How do you grip the side of a β-sheet, where greasy methionines and isoleucines lie next to hydroxyl groups and a charged aspartate? A binder has to cover the nonpolar surface without stranding the polar groups, while an exposed strand edge offers backbone hydrogen bonds to anything that lines up with it. That is the problem posed by this 4'-phosphopantetheinyl transferase domain-containing protein from Acidithiobacillus.

The target sequence: MPTLRPLQPMMLIGYDMQSLKEFKRKTALTRSLSVFTRQELNFCECRASAASSLAGIFCAKEAFIKAISSMHSTPAFMFTDIDVQHEPNGRPYLAIRSAISVFMSDQCLAADLSITHTADIAGAIVIVANKVMSNG

The starting minibinder, 63 residues long: NYLPVVLDGKPFDVSPEEARKIIQDVLKEIEKVISSVDDKKSKEEARKAFDEFLEAAEKYLNQ

Predicted structure:
């Protein structure tokens, strides 16, 4: 049986960029709960540029998918299993759910992200790496 | 002292310094595209977000 912990430390990096022109056309027409969580939609509805914020969140999900899918044994998951939340200071973080959350815990993985956007372009980068071990 | 880094499906076996450079290069690529729209507010926000991301990444690089 393979171990529940990774055999060696690793760092997985994914990034994504999205045209807001194309994103606004697609997302404004659907507002899909198959892509965005209720929390994400609520967060973005309160912002001056809701479409830019949603595009940033989408890029973050794509970046995470690219990063984690590099691993051979990654289970299937949905866009809504990736929930982009925000700290009180506005800093985004990933709240991962379902089978992919269990997988990350079993592999001792954590994720970090950065999101940025303009009126024309959104972008995000995600790192998935082994959790920092205290005094190990 | 080498760390496996996978970027865009390509594996690299690199030092922590080289891993940091890879991350910085990706951030510069994103910033270059963002800056092409000449939006000073977005540039400042991107730089802040990237600095915070690099700070978070250091926890993985300096263990």
């Amino acid at each position: 049986m393979p171990t529940l912990r990774p055999l060696q430390p690793m760092m997985l990096i994914g990034y994504d960029m999205q045209s807001l022109k194309e994103f606004k056309r697609k997302t404004a027409l659907t507002r899909s709960l198959s892509v965005f969580t209720r929390q994400e939609l609520n967060f973005c509805e309160c912002r001056a540029s809701a479409a830019s914020s949603l595009a940033g969140i989408f890029c973050a999900k794509e970046a995470f998918i690219k990063a984690i899918s590099s691993m051979h044994s990654t289970p299937a998951f949905m866009f809504t299993d990736i929930d982009v939340q925000h700290e009180p200071n506005g800093r985004p973080y990933l709240a991962i759910r379902s089978a992919i959350s269990v997988f990350m815990s079993d592999q001792c993985l954590a994720a970090d992200l950065s999101i940025t956007h303009t009126a024309d372009i959104a972008g995000a980068i995600v790192i998935v790496a082994n959790k920092v071990m205290s005094n190990g | 002292n080498y760390l496996p880094v996978v970027l865009d499906g390509k594996p690299f076996d690199v030092s922590p310094e080289e891993a940091r450079k890879i991350i910085q290069d990706v951030l510069k690529e994103i910033e270059k595209v963002i800056s092409s729209v000449d939006d000073k507010k977005s540039k400042e926000e991107a730089r802040k977000a990237f600095d915070e991301f690099l700070e978070a990444a250091e926890k993985y690089l300096n263990q």

All structures here are computed rather than measured, so every effect on binding is a prediction.

The binder's first strand pairs with the target's backbone at Met11 and Ile13. Its first helix lies across target Tyr15, Met17 and Ile125, and its second covers target Asp112, Ser114 and Ile127. Each variant is compared with the parent sequence, meaning the best design so far.

## Variant 1: V6I

Should V6I be adopted, the target is predicted to be held about equally tightly. Either binder residue pairs with the backbone of target Met11 and Ile13 and rests against Leu12 and Ser70. Both are β-branched and suit a strand, and the extra carbon finds no new partner. The parent sequence stays.

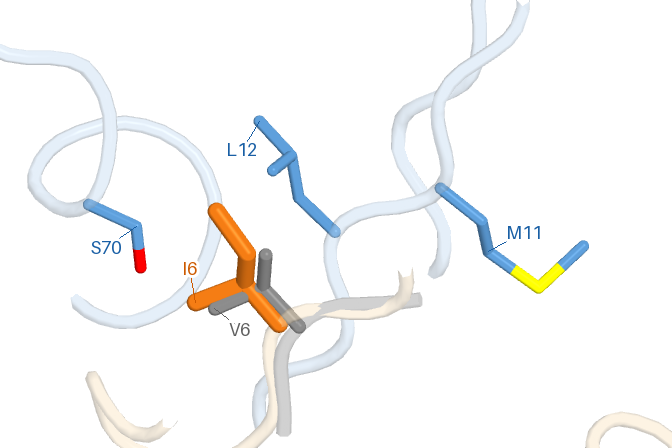
V6I beside target Met11, Leu12 and Ser70, with the old side chain gray, the new one orange and target residues blue. Dashes in these pictures mark polar contacts in a single prediction; the text follows the consensus of the predictions, so the two can differ.

## Variant 2: A56S

Under A56S, the binder's predicted affinity moves upward. Alanine in the second helix merely leans against target Asp112, whereas serine hydrogen-bonds to it. A partly covered carboxylate loses access to water, so a small hydroxyl partner plausibly offsets that cost. A56S is carried forward.

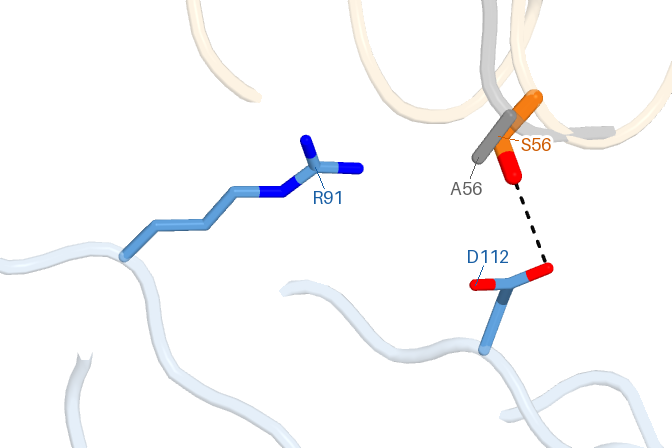
A56S with target Arg91 and Asp112.

## Variant 3: L7M+L61V

L7M+L61V is predicted to bind more loosely than the parent sequence. Binder Met7 keeps target Ile13 but loses Tyr15, and the shorter Val61 scarcely reaches target Met11, which also slips away from binder Tyr60. Either loss of nonpolar cover could be responsible, and neither substitution is kept.

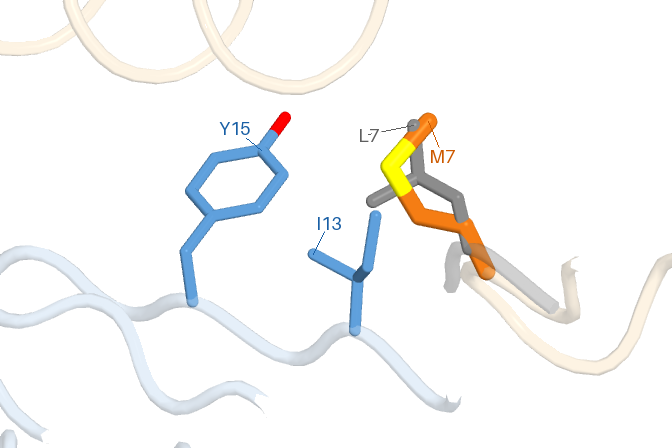
L7M with target Ile13 and Tyr15.

## Variant 4: Y2L+V6I

Y2L+V6I strengthens modelled binding to the target. Binder position 2 has no lasting target contact before or after, and position 6 keeps its partners. Farther off, binder Ile34 regains target Thr118. Since V6I alone was neutral, Y2L or the combination seems responsible, though the local contacts don't explain how. Both are carried forward.

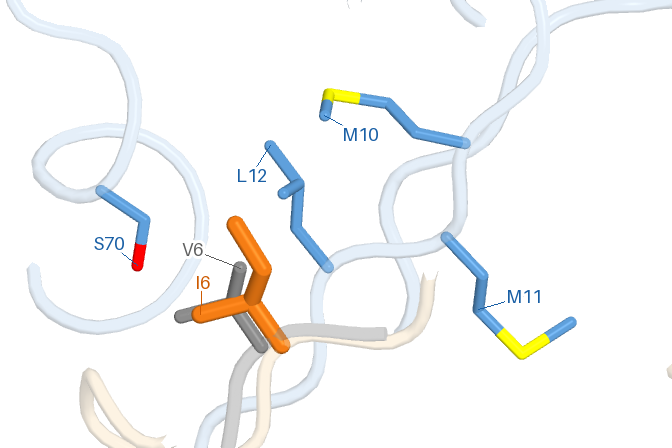
V6I with target Met10, Met11, Leu12 and Ser70.

## Variant 5: D38Y

The D38Y variant's predicted affinity decreases sharply. Asp38, in the binder's loop between helices, has no steady partner on the target. Tyrosine reaches target Thr118, but binder Ile34 and Ser42 both lose that residue. The ring appears to gain its contact by displacing its neighbors, and Asp38 stays.

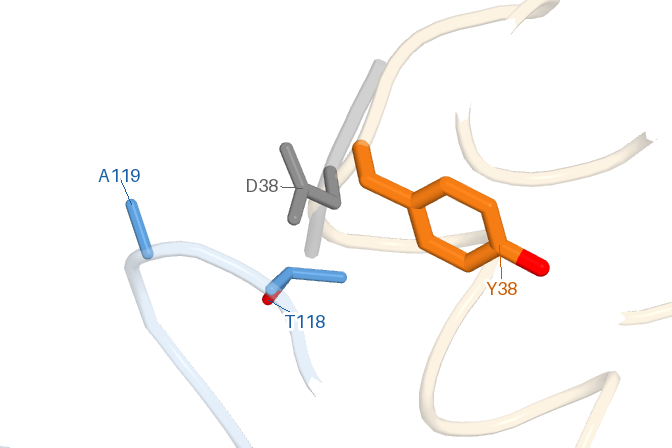
D38Y with target Thr118 and Ala119.

## Variant 6: I30W

With I30W, the target is expected to be held far more weakly. Binder Ile30 sits against target Tyr15 and Met17. Tryptophan gives up Tyr15 and spreads to target Thr116, Gly123 and Ile125, while binder Ile34 loses target Thr118. So large a ring may keep the first helix from seating properly. Ile30 stays.

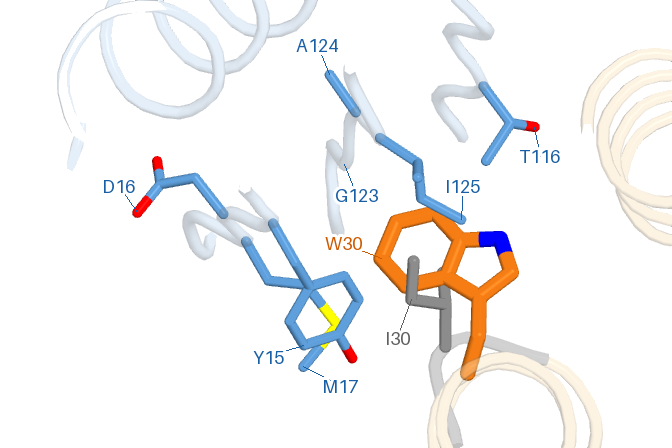
I30W amid target Tyr15, Met17, Thr116, Gly123 and Ile125.

## Variant 7: I23E+L61A

Under I23E+L61A, computed affinity drops steeply, and the binder can no longer be placed reliably. In the parent sequence, binder Ile23 and Leu61 both meet target Met11, and Ile23 also touches target Ile127. Burying a charge there while trimming a neighbor probably spoils the hydrophobic cluster, though the effects cannot be separated. Both substitutions are dropped.

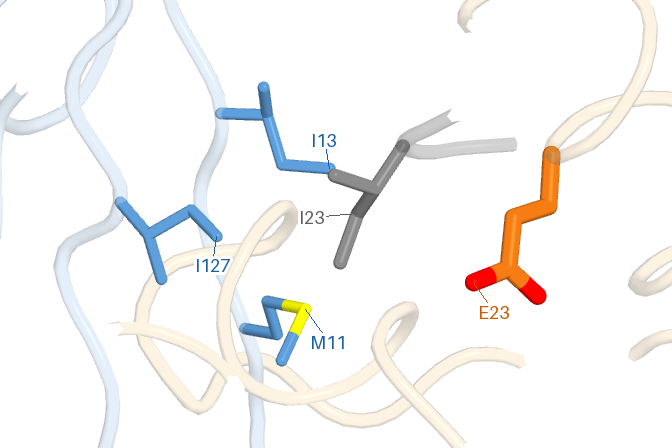
I23E, laid onto the earlier design's pose, with target Met11, Ile13 and Ile127.

## Variant 8: I6V

I6V is probably indistinguishable from the parent sequence in predicted binding. Backbone pairing with target Met11 and Ile13 persists, as does contact with Leu12 and Ser70. This reversal leaves binder Leu2 in place, which points to Y2L as the useful half of variant 4. Ile6 stays.

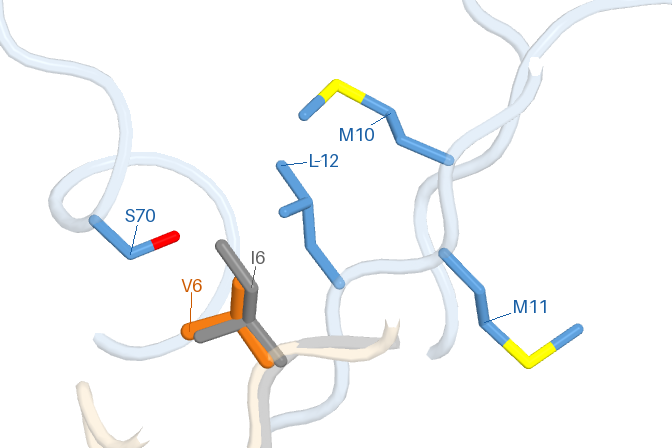
I6V with target Met10, Met11, Leu12 and Ser70.

## Variant 9: V5K+I34V

V5K+I34V greatly weakens predicted binding and leaves the bound arrangement uncertain. Binder Val5 normally covers target Ile13, while binder Ile34 reaches target Thr116 and Thr118. Lysine brings charge to a nonpolar contact and valine shortens the helix's reach, so either could contribute. Neither is kept.

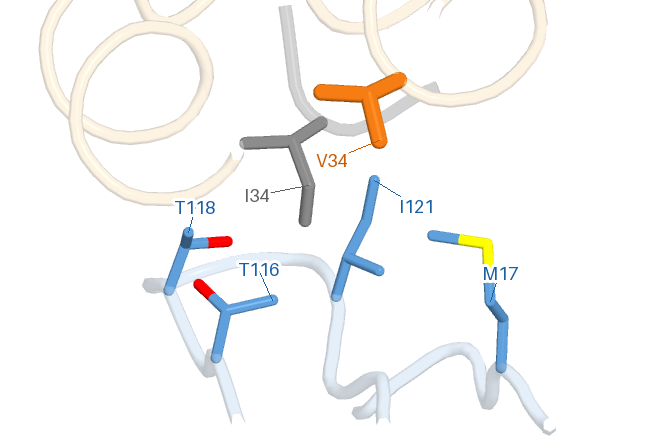
I34V with target Met17, Thr116, Thr118 and Ile121.

## Variant 10: I22V+A49I

The I22V+A49I variant's computed affinity falls a long way. Binder position 22 only grazes target Ile13 either way. Position 49 brushes target Ser114 and Ile115, adding Thr116 as isoleucine. Elsewhere, binder Lys59 gains target Val132 and binder Ile34 loses target Thr118. Extra bulk might tilt the second helix, but these small shifts hardly explain the loss. The pair is dropped.

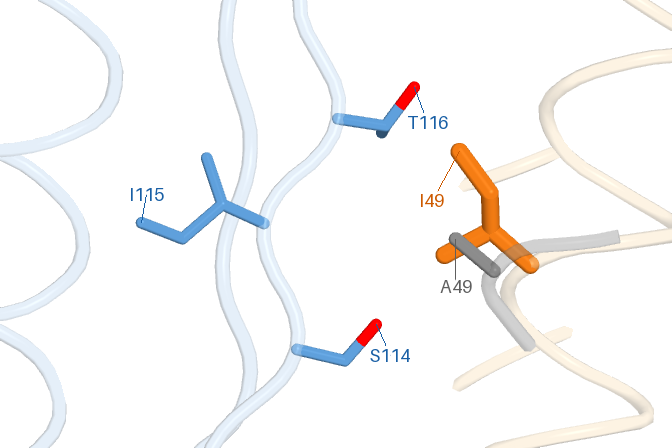
A49I with target Ser114, Ile115 and Thr116.

## Variant 11: P4L

Should P4L be adopted, the target is predicted to be held more tightly. Binder Pro4 bonds to the backbone of target Met11 but has no amide hydrogen to donate. Leucine supplies one, adds a backbone bond with target Pro9 and touches target Gln8, which also gains a hydrogen bond from binder Asp13.

These gains apparently outweigh the loss of binder Leu3's contacts with target Met10 and Met11, and of binder Asp8's backbone bond to target Ile13. P4L is carried forward.

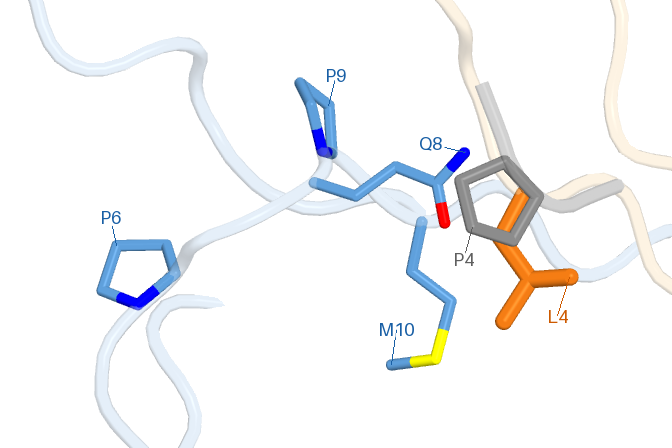
P4L with target Pro6, Gln8, Pro9 and Met10.

## Variant 12: I23L+V37S

Under I23L+V37S, modelled affinity rises. Binder Leu23 keeps target Met11 and trades Ile127 for Ile13, remaining in nonpolar company. In the binder's loop, Ser37 meets target Thr118 where valine met Asp120, perhaps a better match for this polar corner. Binder Ala46 gains target Thr116, and binder Tyr60 leaves target Met11 and Asp112 for Ile127. The substitutions share the credit, and both are kept.

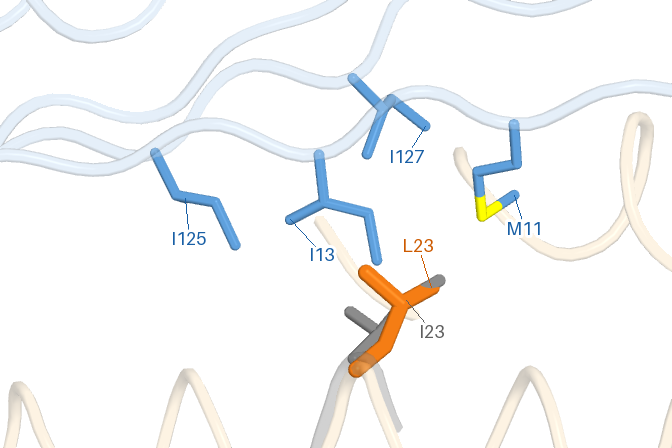
I23L with target Met11, Ile13, Ile125 and Ile127.

## Variant 13: A57M

A57M is expected to bind about as well as the parent sequence. Binder Ala57 only skims target Ile127, while methionine settles against both it and Asp112. Among other shifts, target Asp112 regains its hydrogen bond from binder Tyr60 but loses the one from Ser56. The changes may simply cancel, and Ala57 stays.

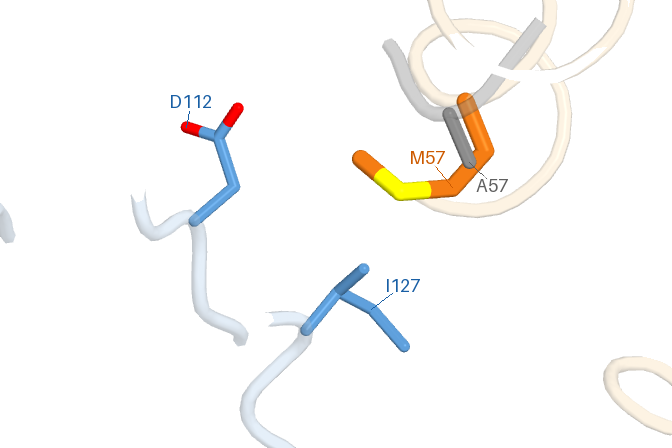
A57M with target Asp112 and Ile127.

## Variant 14: V26I+V33A

V26I+V33A strengthens predicted binding. Binder Ile26 offers more nonpolar surface to the same target residues, Tyr15 and Ile125, while Ala33 keeps target Met17 and releases Ile121. Binder Glu29 now reaches target Tyr15 and Met17, although binder Ile30 loses Tyr15. Growing one side chain and shrinking another two turns along may let the helix sit better. Both are carried forward.

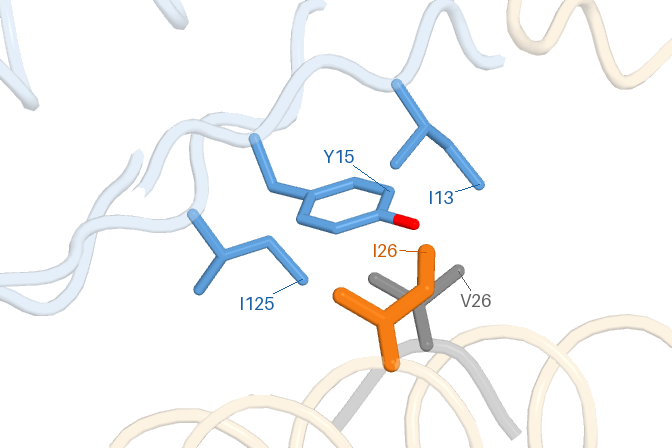
V26I with target Ile13, Tyr15 and Ile125.

## Variant 15: V5Q+Q63A

The V5Q+Q63A variant's predicted affinity decreases greatly, and no dependable complex emerges. Glutamine puts a polar amide where binder Val5 covered target Ile13. Alanine removes the terminal side chain that touched target Pro9 and hydrogen-bonded to the backbone of target Asn130. As in variant 9, suspicion falls on a polar position 5, but neither variant isolates it. The parent sequence stays.

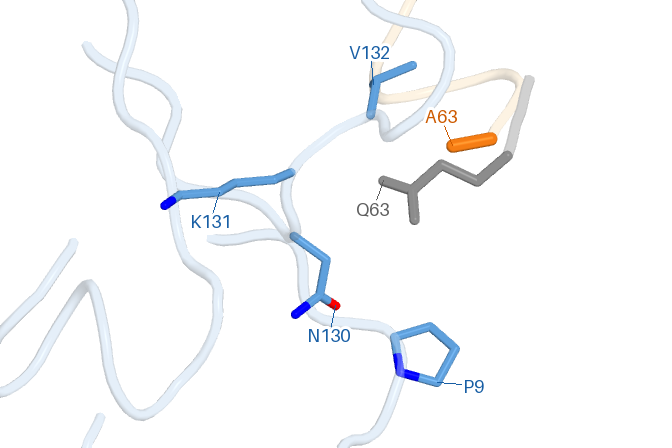
Q63A with target Pro9, Asn130, Lys131 and Val132.

## Variant 16: F50L+F53L

With F50L+F53L, the target is expected to be held much more weakly. Binder Leu50 keeps target Thr116 but loses Ser114. Leu53 retains the phenylalanine's target partners: Asp112, Leu113, Ser114, Ile125 and Ile127. Broad rings probably fill the space between helix and sheet better than leucines do, even when the neighbors are the same. Both phenylalanines stay.

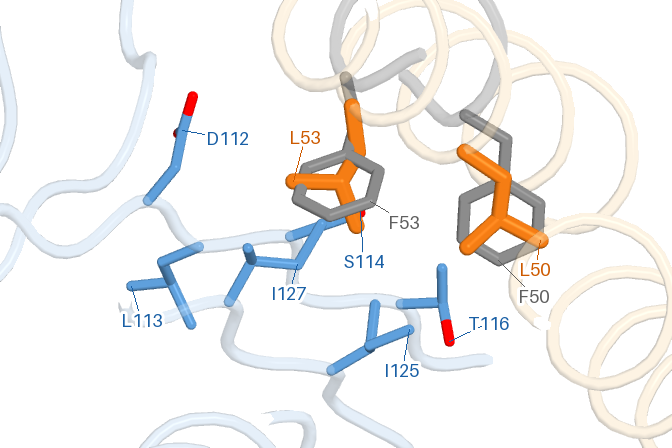
F50L+F53L with target Asp112, Leu113, Ser114, Thr116, Ile125 and Ile127.

## Variant 17: L7F+K59Q

Under L7F+K59Q, computed affinity moves far downward. Binder Phe7 gains a backbone bond with target Ile13, but its side chain leaves Ile13 and Tyr15 for target Lys66. The strand slips in register, with binder Leu3 taking over Leu4's bonds to target Pro9 and Met11. That slip is a plausible cause, though binder Gln59 also loses the lysine's contact with target Val132. Neither is kept.

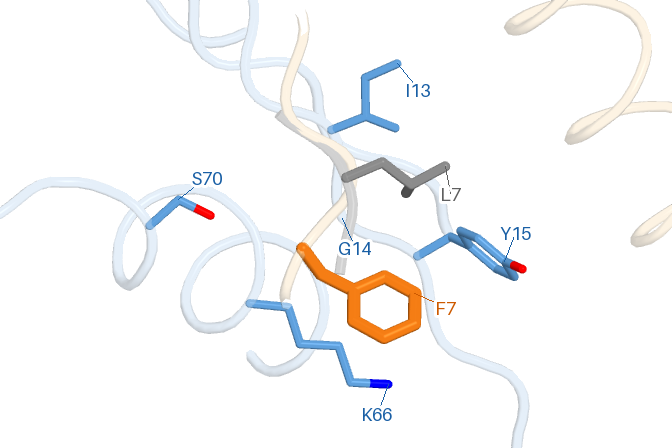
L7F with target Ile13, Gly14, Tyr15, Lys66 and Ser70.

## Variant 18: L7M+L61I

L7M+L61I is probably level with the parent sequence in predicted affinity. Binder Met7 again loses target Tyr15, Ile61 only brushes target Met11, and binder Leu23 loses that methionine. The contacts don't explain why this fares better than variant 3, though isoleucine's larger size or the changed parent sequence may cushion the losses. Both leucines stay.

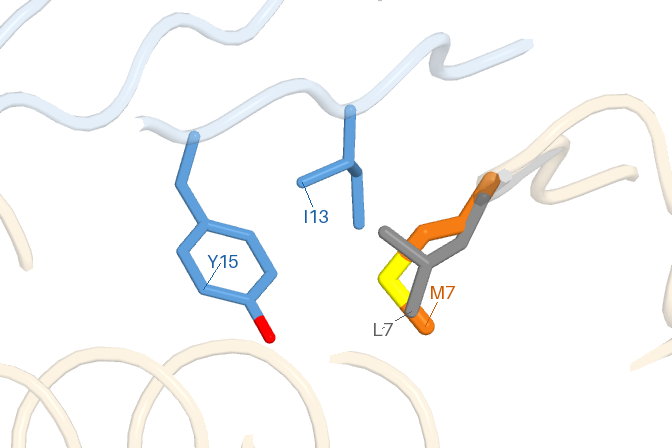
L7M with target Ile13 and Tyr15.

## Variant 19: I26V+S37V

I26V+S37V weakens modelled binding. Binder Val26 still meets target Tyr15 and Ile125 with less bulk, and Val37 touches target Asp120 as well as Thr118. Despite some new contacts elsewhere, binder Glu29 loses target Met17 and binder Phe50 loses target Ser114. Thinner packing or a greasy group beside a carboxylate could each be at fault. Neither reversal is kept.

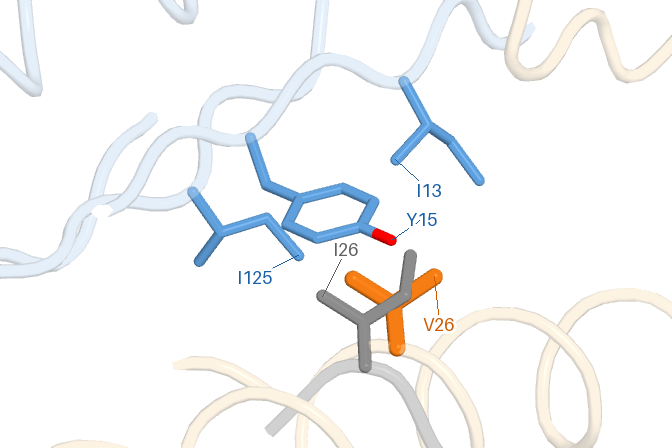
I26V with target Ile13, Tyr15 and Ile125.

## What this target wants

The best design is variant 14, which carries Y2L+P4L+V6I+I23L+V26I+V33A+V37S+A56S. It is predicted to bind far better than the starting design, with a confidently modelled interface.

Its sequence: NLLLVILDGKPFDVSPEEARKILQDILKEIEKAISSSDDKKSKEEARKAFDEFLESAEKYLNQ

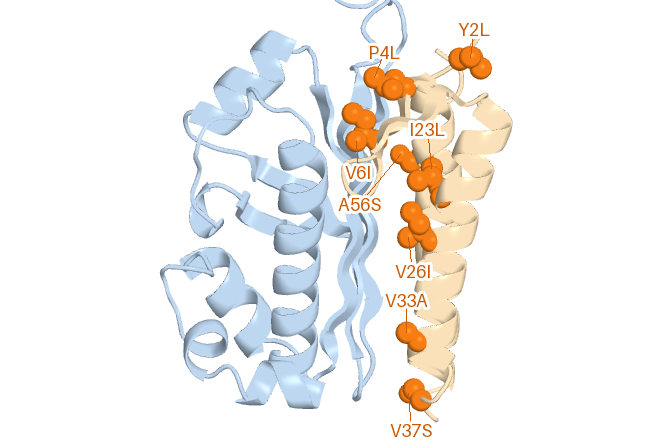
The final complex, with the target pale blue, the binder pale orange and side chains that differ from the start shown as orange spheres.

The predictions favor a binder strand paired with the target's edge from Pro9 to Ile13. Binder position 4 does better with leucine than proline, probably because its backbone can donate a hydrogen bond. Val5 and Leu7 provide nonpolar cover for target Ile13, and position 6 accepts valine or isoleucine. Just before the strand, leucine is favored at position 2 for reasons the contacts don't reveal.

Over the target's greasy patch from Met11 to Met17 and Ile125, the favored arrangement is aliphatic: binder Leu23, Ile26, Leu27 and Ile30, followed by a small Ala33. Binder Ile34 and Ser37 then meet target Thr118. On the second helix, the predictions favor keeping the aromatic pair Phe50 and Phe53 against the sheet and giving target Asp112 a small hydrogen-bond donor, Ser56. Binder Tyr60 and Leu61 complete the cover at target Ile127 and Met11.

The clearest things to avoid are large rings at binder positions 30 and 38, which make new contacts yet sharply lower predicted affinity. Paired substitutions also warn, less certainly, against polar or charged residues at positions 5 and 23, phenylalanine at 7, extra bulk at 49 and a shortened side chain at 61.